A binder at this site faced a mixed chemical problem: the helices carried greasy side chains close to charged ones, and covering the first risked burying the second without partners. The target was a probable extracytoplasmic function alternative sigma factor from Lentisphaera, possibly a single domain of it, and the binder was a nanobody. Every structure and binding outcome described here was computed rather than measured.

Target sequence: MKPEEIIANFSKEHRRLWAMAYSICHDYHLCDDILQEVSITLIKKADDFDSERAFLPWAIGITRIQALRASQKKKLDKLDLSEDSLDIIEKQICENYQDEVLESRLQSLKSCLGKISGENYQILKMKYIKGESARQIAQSIGRSETATHSLLQRLRLSLQKCIISKAINS

Starting nanobody: EVQLVESGGGQVETGGSLRLSCQASGSVSRIIFIAWFRQRPGKEREFVATILSRSGITTYGSSVKGRFTISRDNAKSTVYLQMNSLKPEDTAVYYCYAVYGFYDSWGQGTQVTVSS

Predicted structure:
């Protein structure tokens, strides 16, 4: 695939690629970094693209790998996402072609974040946006590291549950 | 959000040159790339050139490669398209386009007219 074709296809599909990265990282700024690296990788691997394959499954696969690497490198607490769950998410993103469906999922995330109390939202922001360690967060909120890890896990699961509930209720 | 403003369009004779500018404002740190597209009369919008924000890698459409050069000035948040050896088929509305995060933005466009 020629590099100009990569850019054109990336322009059409960037929302789906971002959605895949976000489903793994749940970190707004990390997703931007991931998509910048994905765009470079797609151009460098343009000659490796099998012309009989669709662009989106190939680009989503690269995005999934880059998001997992970025999550590991930043020592993020993974959401409890198995390979089966990631496969389901990838399939849903590929099959949901309409931008309105993807925008609805983003609105559901924003709505669910709005239901989290101000203190809990700041804790999530410290972890996933500012990149603070559980120790740093524990010091800020006056709790043990163990209690902070448990709190972060409960908040993450509650957010995931809210997002899934809104997607089903569509 | 990102706003894009194009300038530098106009009328020029065949073989002439023009330089287009695209000034970005707002959440410019989120931009993955800026691209130029053009829409010729009665045609669909087509890719012209792009520059990746992080790496600076440039890519050109086959019809403009060797004649057009995309560049950037990060201090001014501005991307340029230097168009040399212009031909009548380069007559089009030229649009600046940016992808940033989940979103994209188009500029309003600037007319380039190349006369015989």

Residues were numbered sequentially along each chain, not by an antibody scheme. Each trial changed the binder, starting from the parent sequence, the best design up to that point.

Trial 1 changed I to L at position 32 (CDR1), T to I at 59 (CDR2) and D to E at 104 (CDR3). The old residues touched, respectively, the target's F10, L35 and Q36; P3 and E4; and H14 and R15. As a result of these changes, predicted affinity was gained, and all three were kept. L32 held the same partners, E104 retained a salt bridge to R15, and I59 additionally reached the target's I7 and I43. That extra hydrophobic packing may have helped, though no change was tested alone.

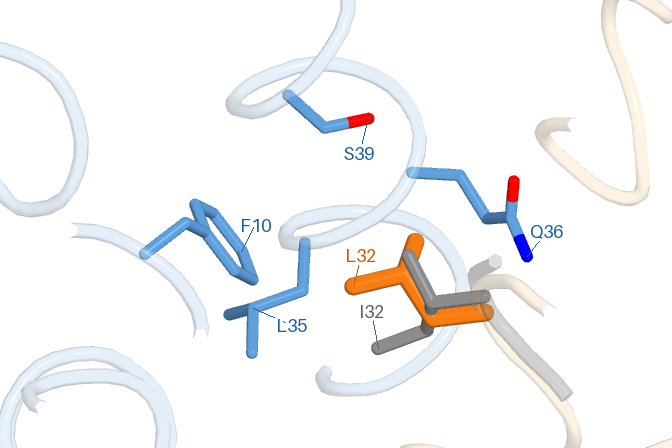
I to L at position 32 beside target F10, L35 and Q36, with the old side chain gray, the new one orange and target residues blue. Here and below, any dashes link polar atoms that lie close in one sampled model; only those that persist from model to model count as bonds in the text.

Trial 2 changed V to P at position 99, a CDR3 residue resting on the target's H14. The change stabilized the modelled complex and was carried forward. P99 still touched H14, and the binder's Y103 gained a backbone hydrogen bond to it, although two contacts elsewhere lapsed. Proline restricts the backbone and may have steadied the loop.

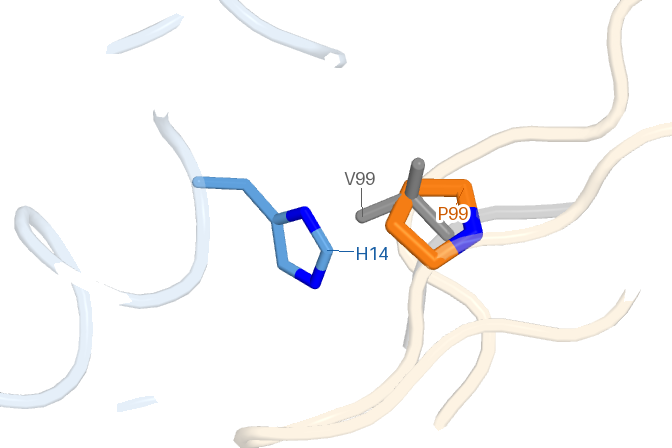
V to P at position 99 beside target H14.

Trial 3 changed L to R at position 32, S to G at 53 and E to Y at 104. L32 lay against the target's F10, L35 and Q36, S53 grazed Q36, and E104 touched H14. Predicted binding fell sharply. R32 paired with the target's D33 but left F10 and L35, while Y104 shifted to R15. The new salt bridge probably could not repay the lost hydrophobic packing.

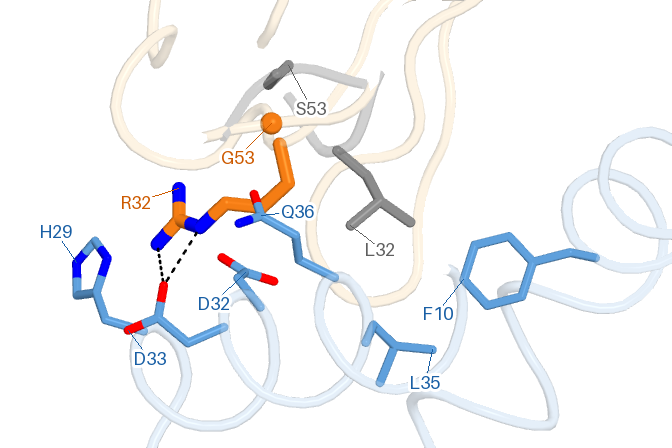
L to R at position 32 and S to G at 53, with target F10, D33, L35 and Q36.

Trial 4 changed R to Y at position 54 and I to L at 59, both in CDR2. R54 formed a salt bridge with the target's D33 and touched Q36; I59 covered P3, E4, I7 and I43. This binder was predicted to underperform the parent sequence. Y54 kept only Q36, and L59 lost E4. Removing a charge pair was a plausible cause.

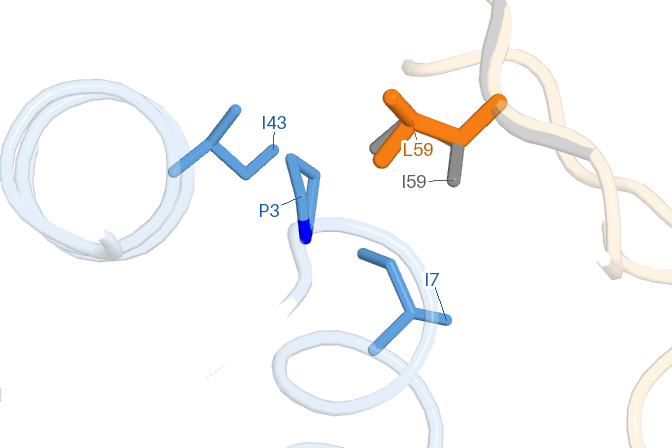
I to L at position 59 near target P3, I7 and I43, with the old binder laid onto the new pose.

Trial 5 changed R to G at position 54, Y to F at 97 and G to P at 101. R54 paired with the target's D33, Y97 hydrogen-bonded to H14 and the S11 backbone, and G101 brushed H14, W18 and D32. Calculations indicated that the changes strongly disfavored complex formation. No reliable binding arrangement emerged, so contacts could not explain the result. Glycine permits backbone angles that proline forbids, which may have mattered in CDR3.

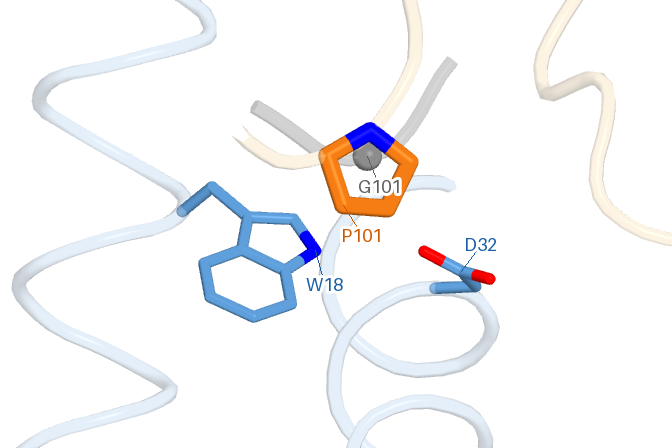
G to P at position 101 near target W18 and D32.

Trial 6 changed G to I at position 101, Y to I at 103 and E to N at 104. All three CDR3 residues met the target's H14: G101 lightly, Y103 through a backbone hydrogen bond and E104 by packing. This form was predicted to grip far less tightly, and its placement was uncertain. A branched side chain replacing glycine might have crowded the loop.

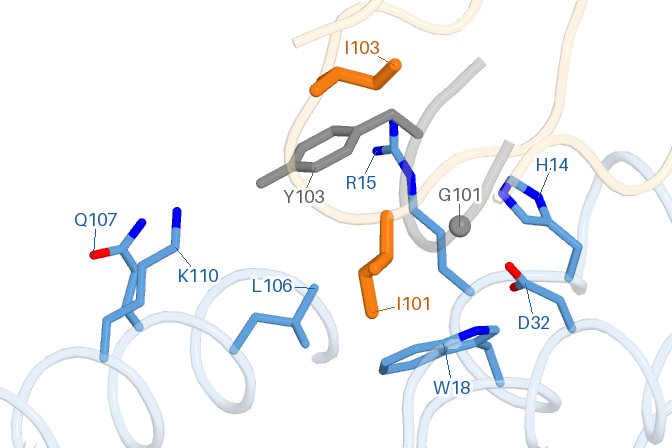
G to I at position 101 and Y to I at 103, with target H14, R15, W18 and D32.

Trial 7 changed L to Y at position 32 and I to Y at 59, where the old residues covered the target's F10 and L35, and P3, E4, I7 and I43, respectively. Much predicted affinity was lost. Y32 extended to the target's H14 and D32, whereas Y59 lost E4 and I7. The rings perhaps fitted poorly where smaller aliphatic groups had sat.

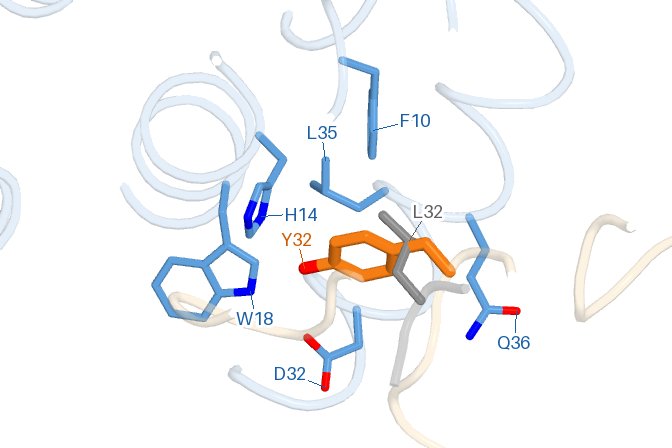
L to Y at position 32 among target F10, H14, D32, L35 and Q36.

Trial 8 changed L to I at position 32, S to R at 53 and Y to D at 103. L32 packed against the target's F10, L35 and Q36, S53 skimmed Q36, and Y103 made its backbone bond to H14. Computed stability was essentially unchanged, and the parent sequence stayed. I32 kept the same packing, R53 remained peripheral, and D103 preserved the bond. Side-chain identity apparently mattered little at 53 and 103.

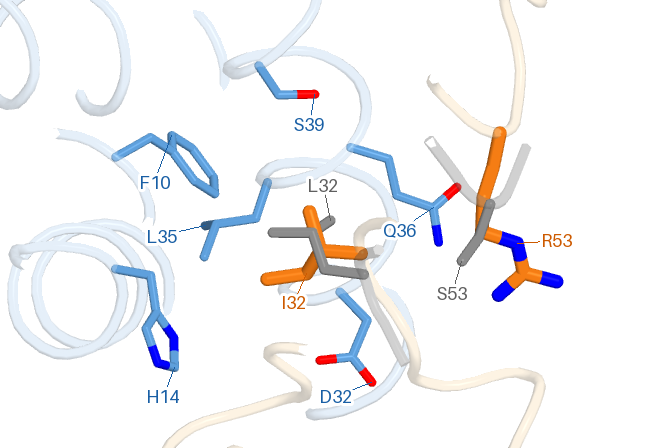
L to I at position 32 and S to R at 53, with target F10, L35 and Q36.

Trial 9 changed L to F at position 32, S to R at 55 and Y to L at 97. L32 sat on the target's F10 and L35, S55 grazed I40, and Y97 engaged S11 and H14. The variant reduced predicted binding. R55 gained a salt bridge to the target's E37, and F32 spread toward H14 and D32, but L97 scarcely reached S11. Extra bulk at 32 or the missing ring at 97 may have outweighed the new charge pair.

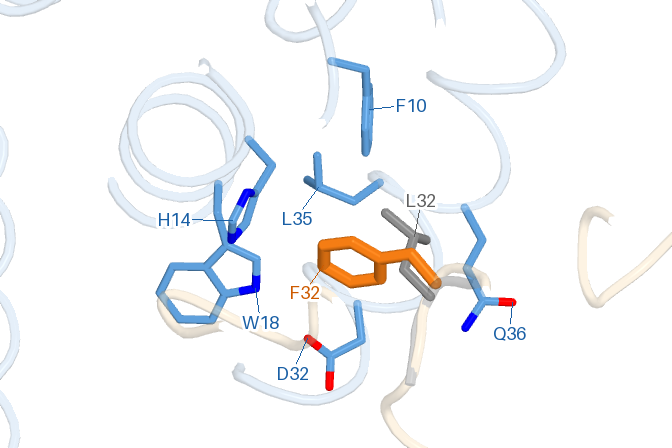
L to F at position 32 among target F10, H14, D32, L35 and Q36.

Trial 10 changed R to G at positions 30 and 54. R30, in CDR1, touched the target's Y28 and paired with D32, while R54 paired with D33. The binder fell short of the parent sequence in predicted affinity. Both salt bridges vanished, as did the backbone bond from binder L32 to target Q36. The adjacent aspartates seemed to favor positive partners.

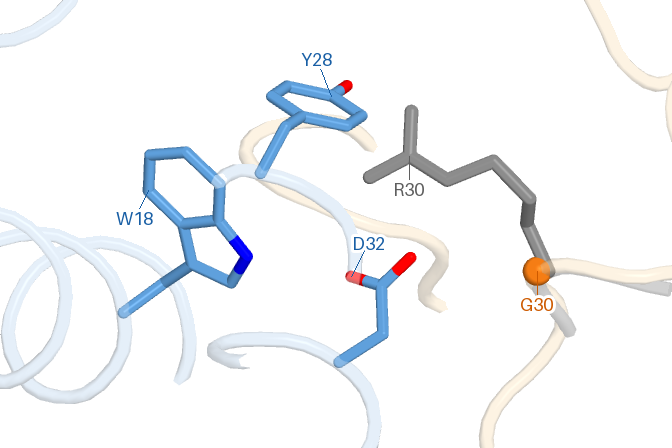
R to G at position 30 near target Y28 and D32.

Trial 11 changed R to D at position 30, L to Q at 32 and L to T at 52. R30 paired with the target's D32, L32 covered F10 and L35, and L52 lightly met I7, S39, I40 and I43. Calculations indicated that complex formation was heavily disfavored, with no dependable pose. Placing an acid near an acid and polar groups near greasy ones could each have contributed.

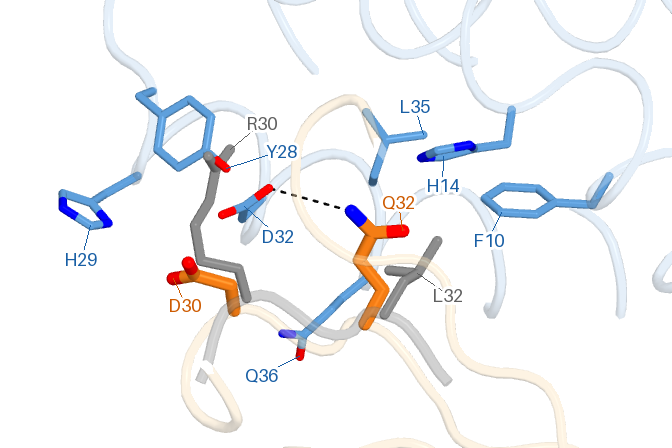
R to D at position 30 and L to Q at 32, with target F10, Y28, D32 and L35.

Trial 12 changed Y to V at position 97, which hydrogen-bonded to the target's S11 and H14, and G to I at 101, which lay near H14, W18 and D32. The modelled grip was much looser, and the binder could not be placed with confidence. Isoleucine at 101 again came under suspicion, but the shorter side chain at 97 could also have been responsible.

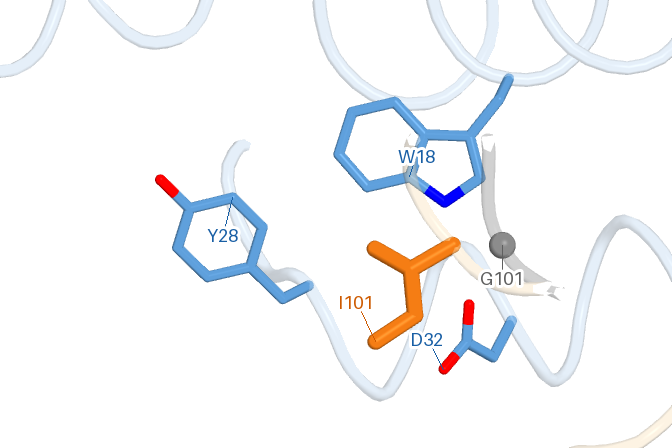
G to I at position 101 near target W18, Y28 and D32.

Trial 13 changed I to M at position 31, L to F at 52 and G to R at 101. All had made only glancing contacts: I31 with the target's Q36, L52 around I7 and I43, and G101 around W18 and D32. Predicted affinity was lost. F52 packed more closely, and R101 reached W18 and Y28 and paired with D32. However, binder R30 lost its own bridge to D32, and binder L32 left L35, suggesting that new contacts had displaced useful ones.

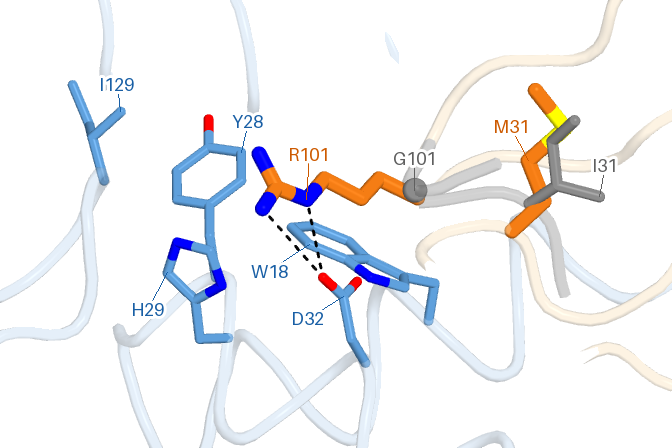
G to R at position 101 and I to M at 31, with target W18, Y28 and D32.

Trial 14 changed Y to F at position 97 and F to Y at 102. Y97 hydrogen-bonded to the target's S11 and H14; F102 lay among the target's R15, W18, L102, E103 and L106. The pair stabilized the predicted complex and entered the parent sequence. F97 lost its hydrogen bonds but still packed against S11, while Y102 kept its packing and bonded to the backbone of target E103. That bond may have supplied the gain. The hydroxyl at 97 appeared dispensable, so its loss alone was unlikely to explain trial 5.

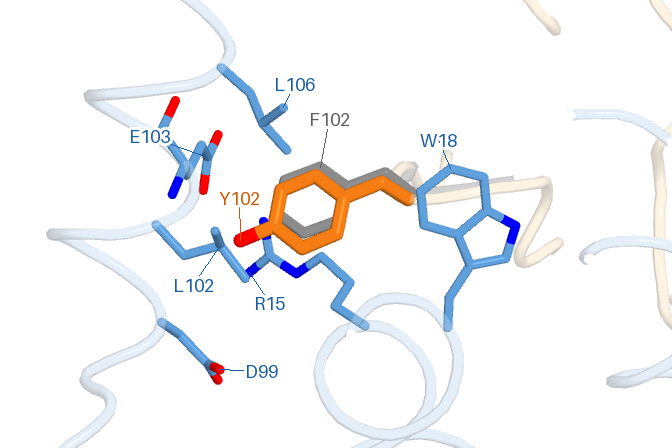
F to Y at position 102 among target R15, W18, L102, E103 and L106.

Trial 15 changed L to T at position 32, I to T at 59 and P to V at 99. L32 covered the target's F10, L35 and Q36, I59 spanned P3, E4, I7 and I43, and P99 touched H14. Predicted binding was greatly reduced. T32 lost L35, T59 lost I43, and binder Y102 lost its bond to target E103. Smaller polar side chains probably covered the hydrophobic surfaces less well, and CDR3 may have loosened.

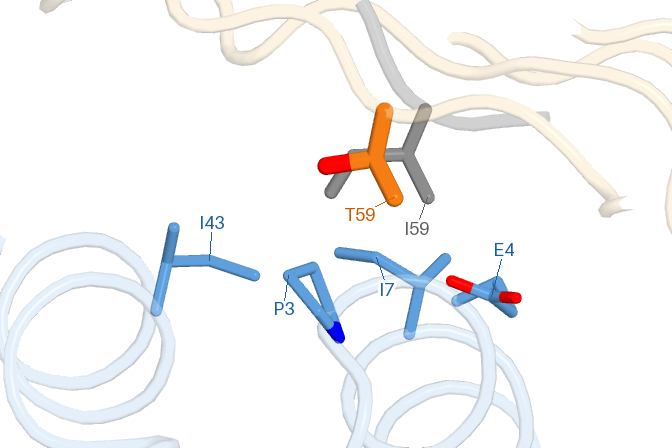
I to T at position 59 near target P3, E4, I7 and I43.

The best design came from trial 14 and was predicted, with a confident interface, to bind far better than the start. It carried L32, I59, F97, P99, Y102 and E104.

Final sequence: EVQLVESGGGQVETGGSLRLSCQASGSVSRILFIAWFRQRPGKEREFVATILSRSGITIYGSSVKGRFTISRDNAKSTVYLQMNSLKPEDTAVYYCFAPYGYYESWGQGTQVTVSS

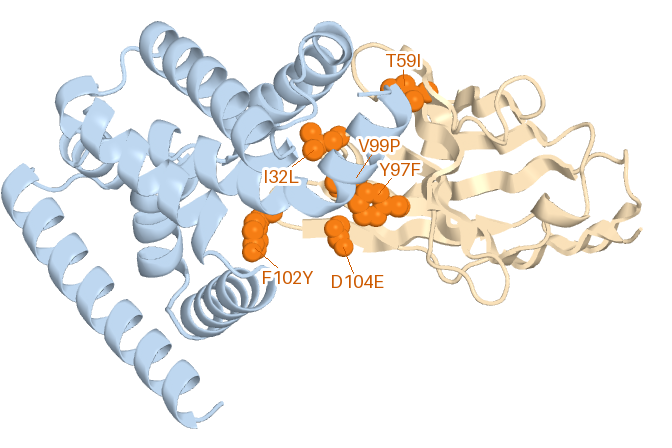
The final complex, with the target pale blue, the binder pale orange and side chains differing from the start as orange spheres.

For this target, the predictions favored medium-sized aliphatic side chains on the binder: leucine or isoleucine at 32 against the target's F10 and L35, and isoleucine at 59 against I7 and I43. Binder F33, F47 and T50 also covered target I7 but were never varied. Arginines at 30 and 54 suited the target's D32 and D33. In CDR3, the predictions favored an aromatic ring at 97 against target S11, proline at 99 against H14, glycine at 101, and tyrosine at 102 between W18 and the helix bearing L106.

Designs fared worse in the calculations when they put aromatic, polar or charged groups at 32, removed either arginine, shortened 97 to an aliphatic residue or replaced G101. Because those changes came in combinations, each warning remained an inference. Added salt bridges did not rescue predicted binding in designs that gave up established contacts.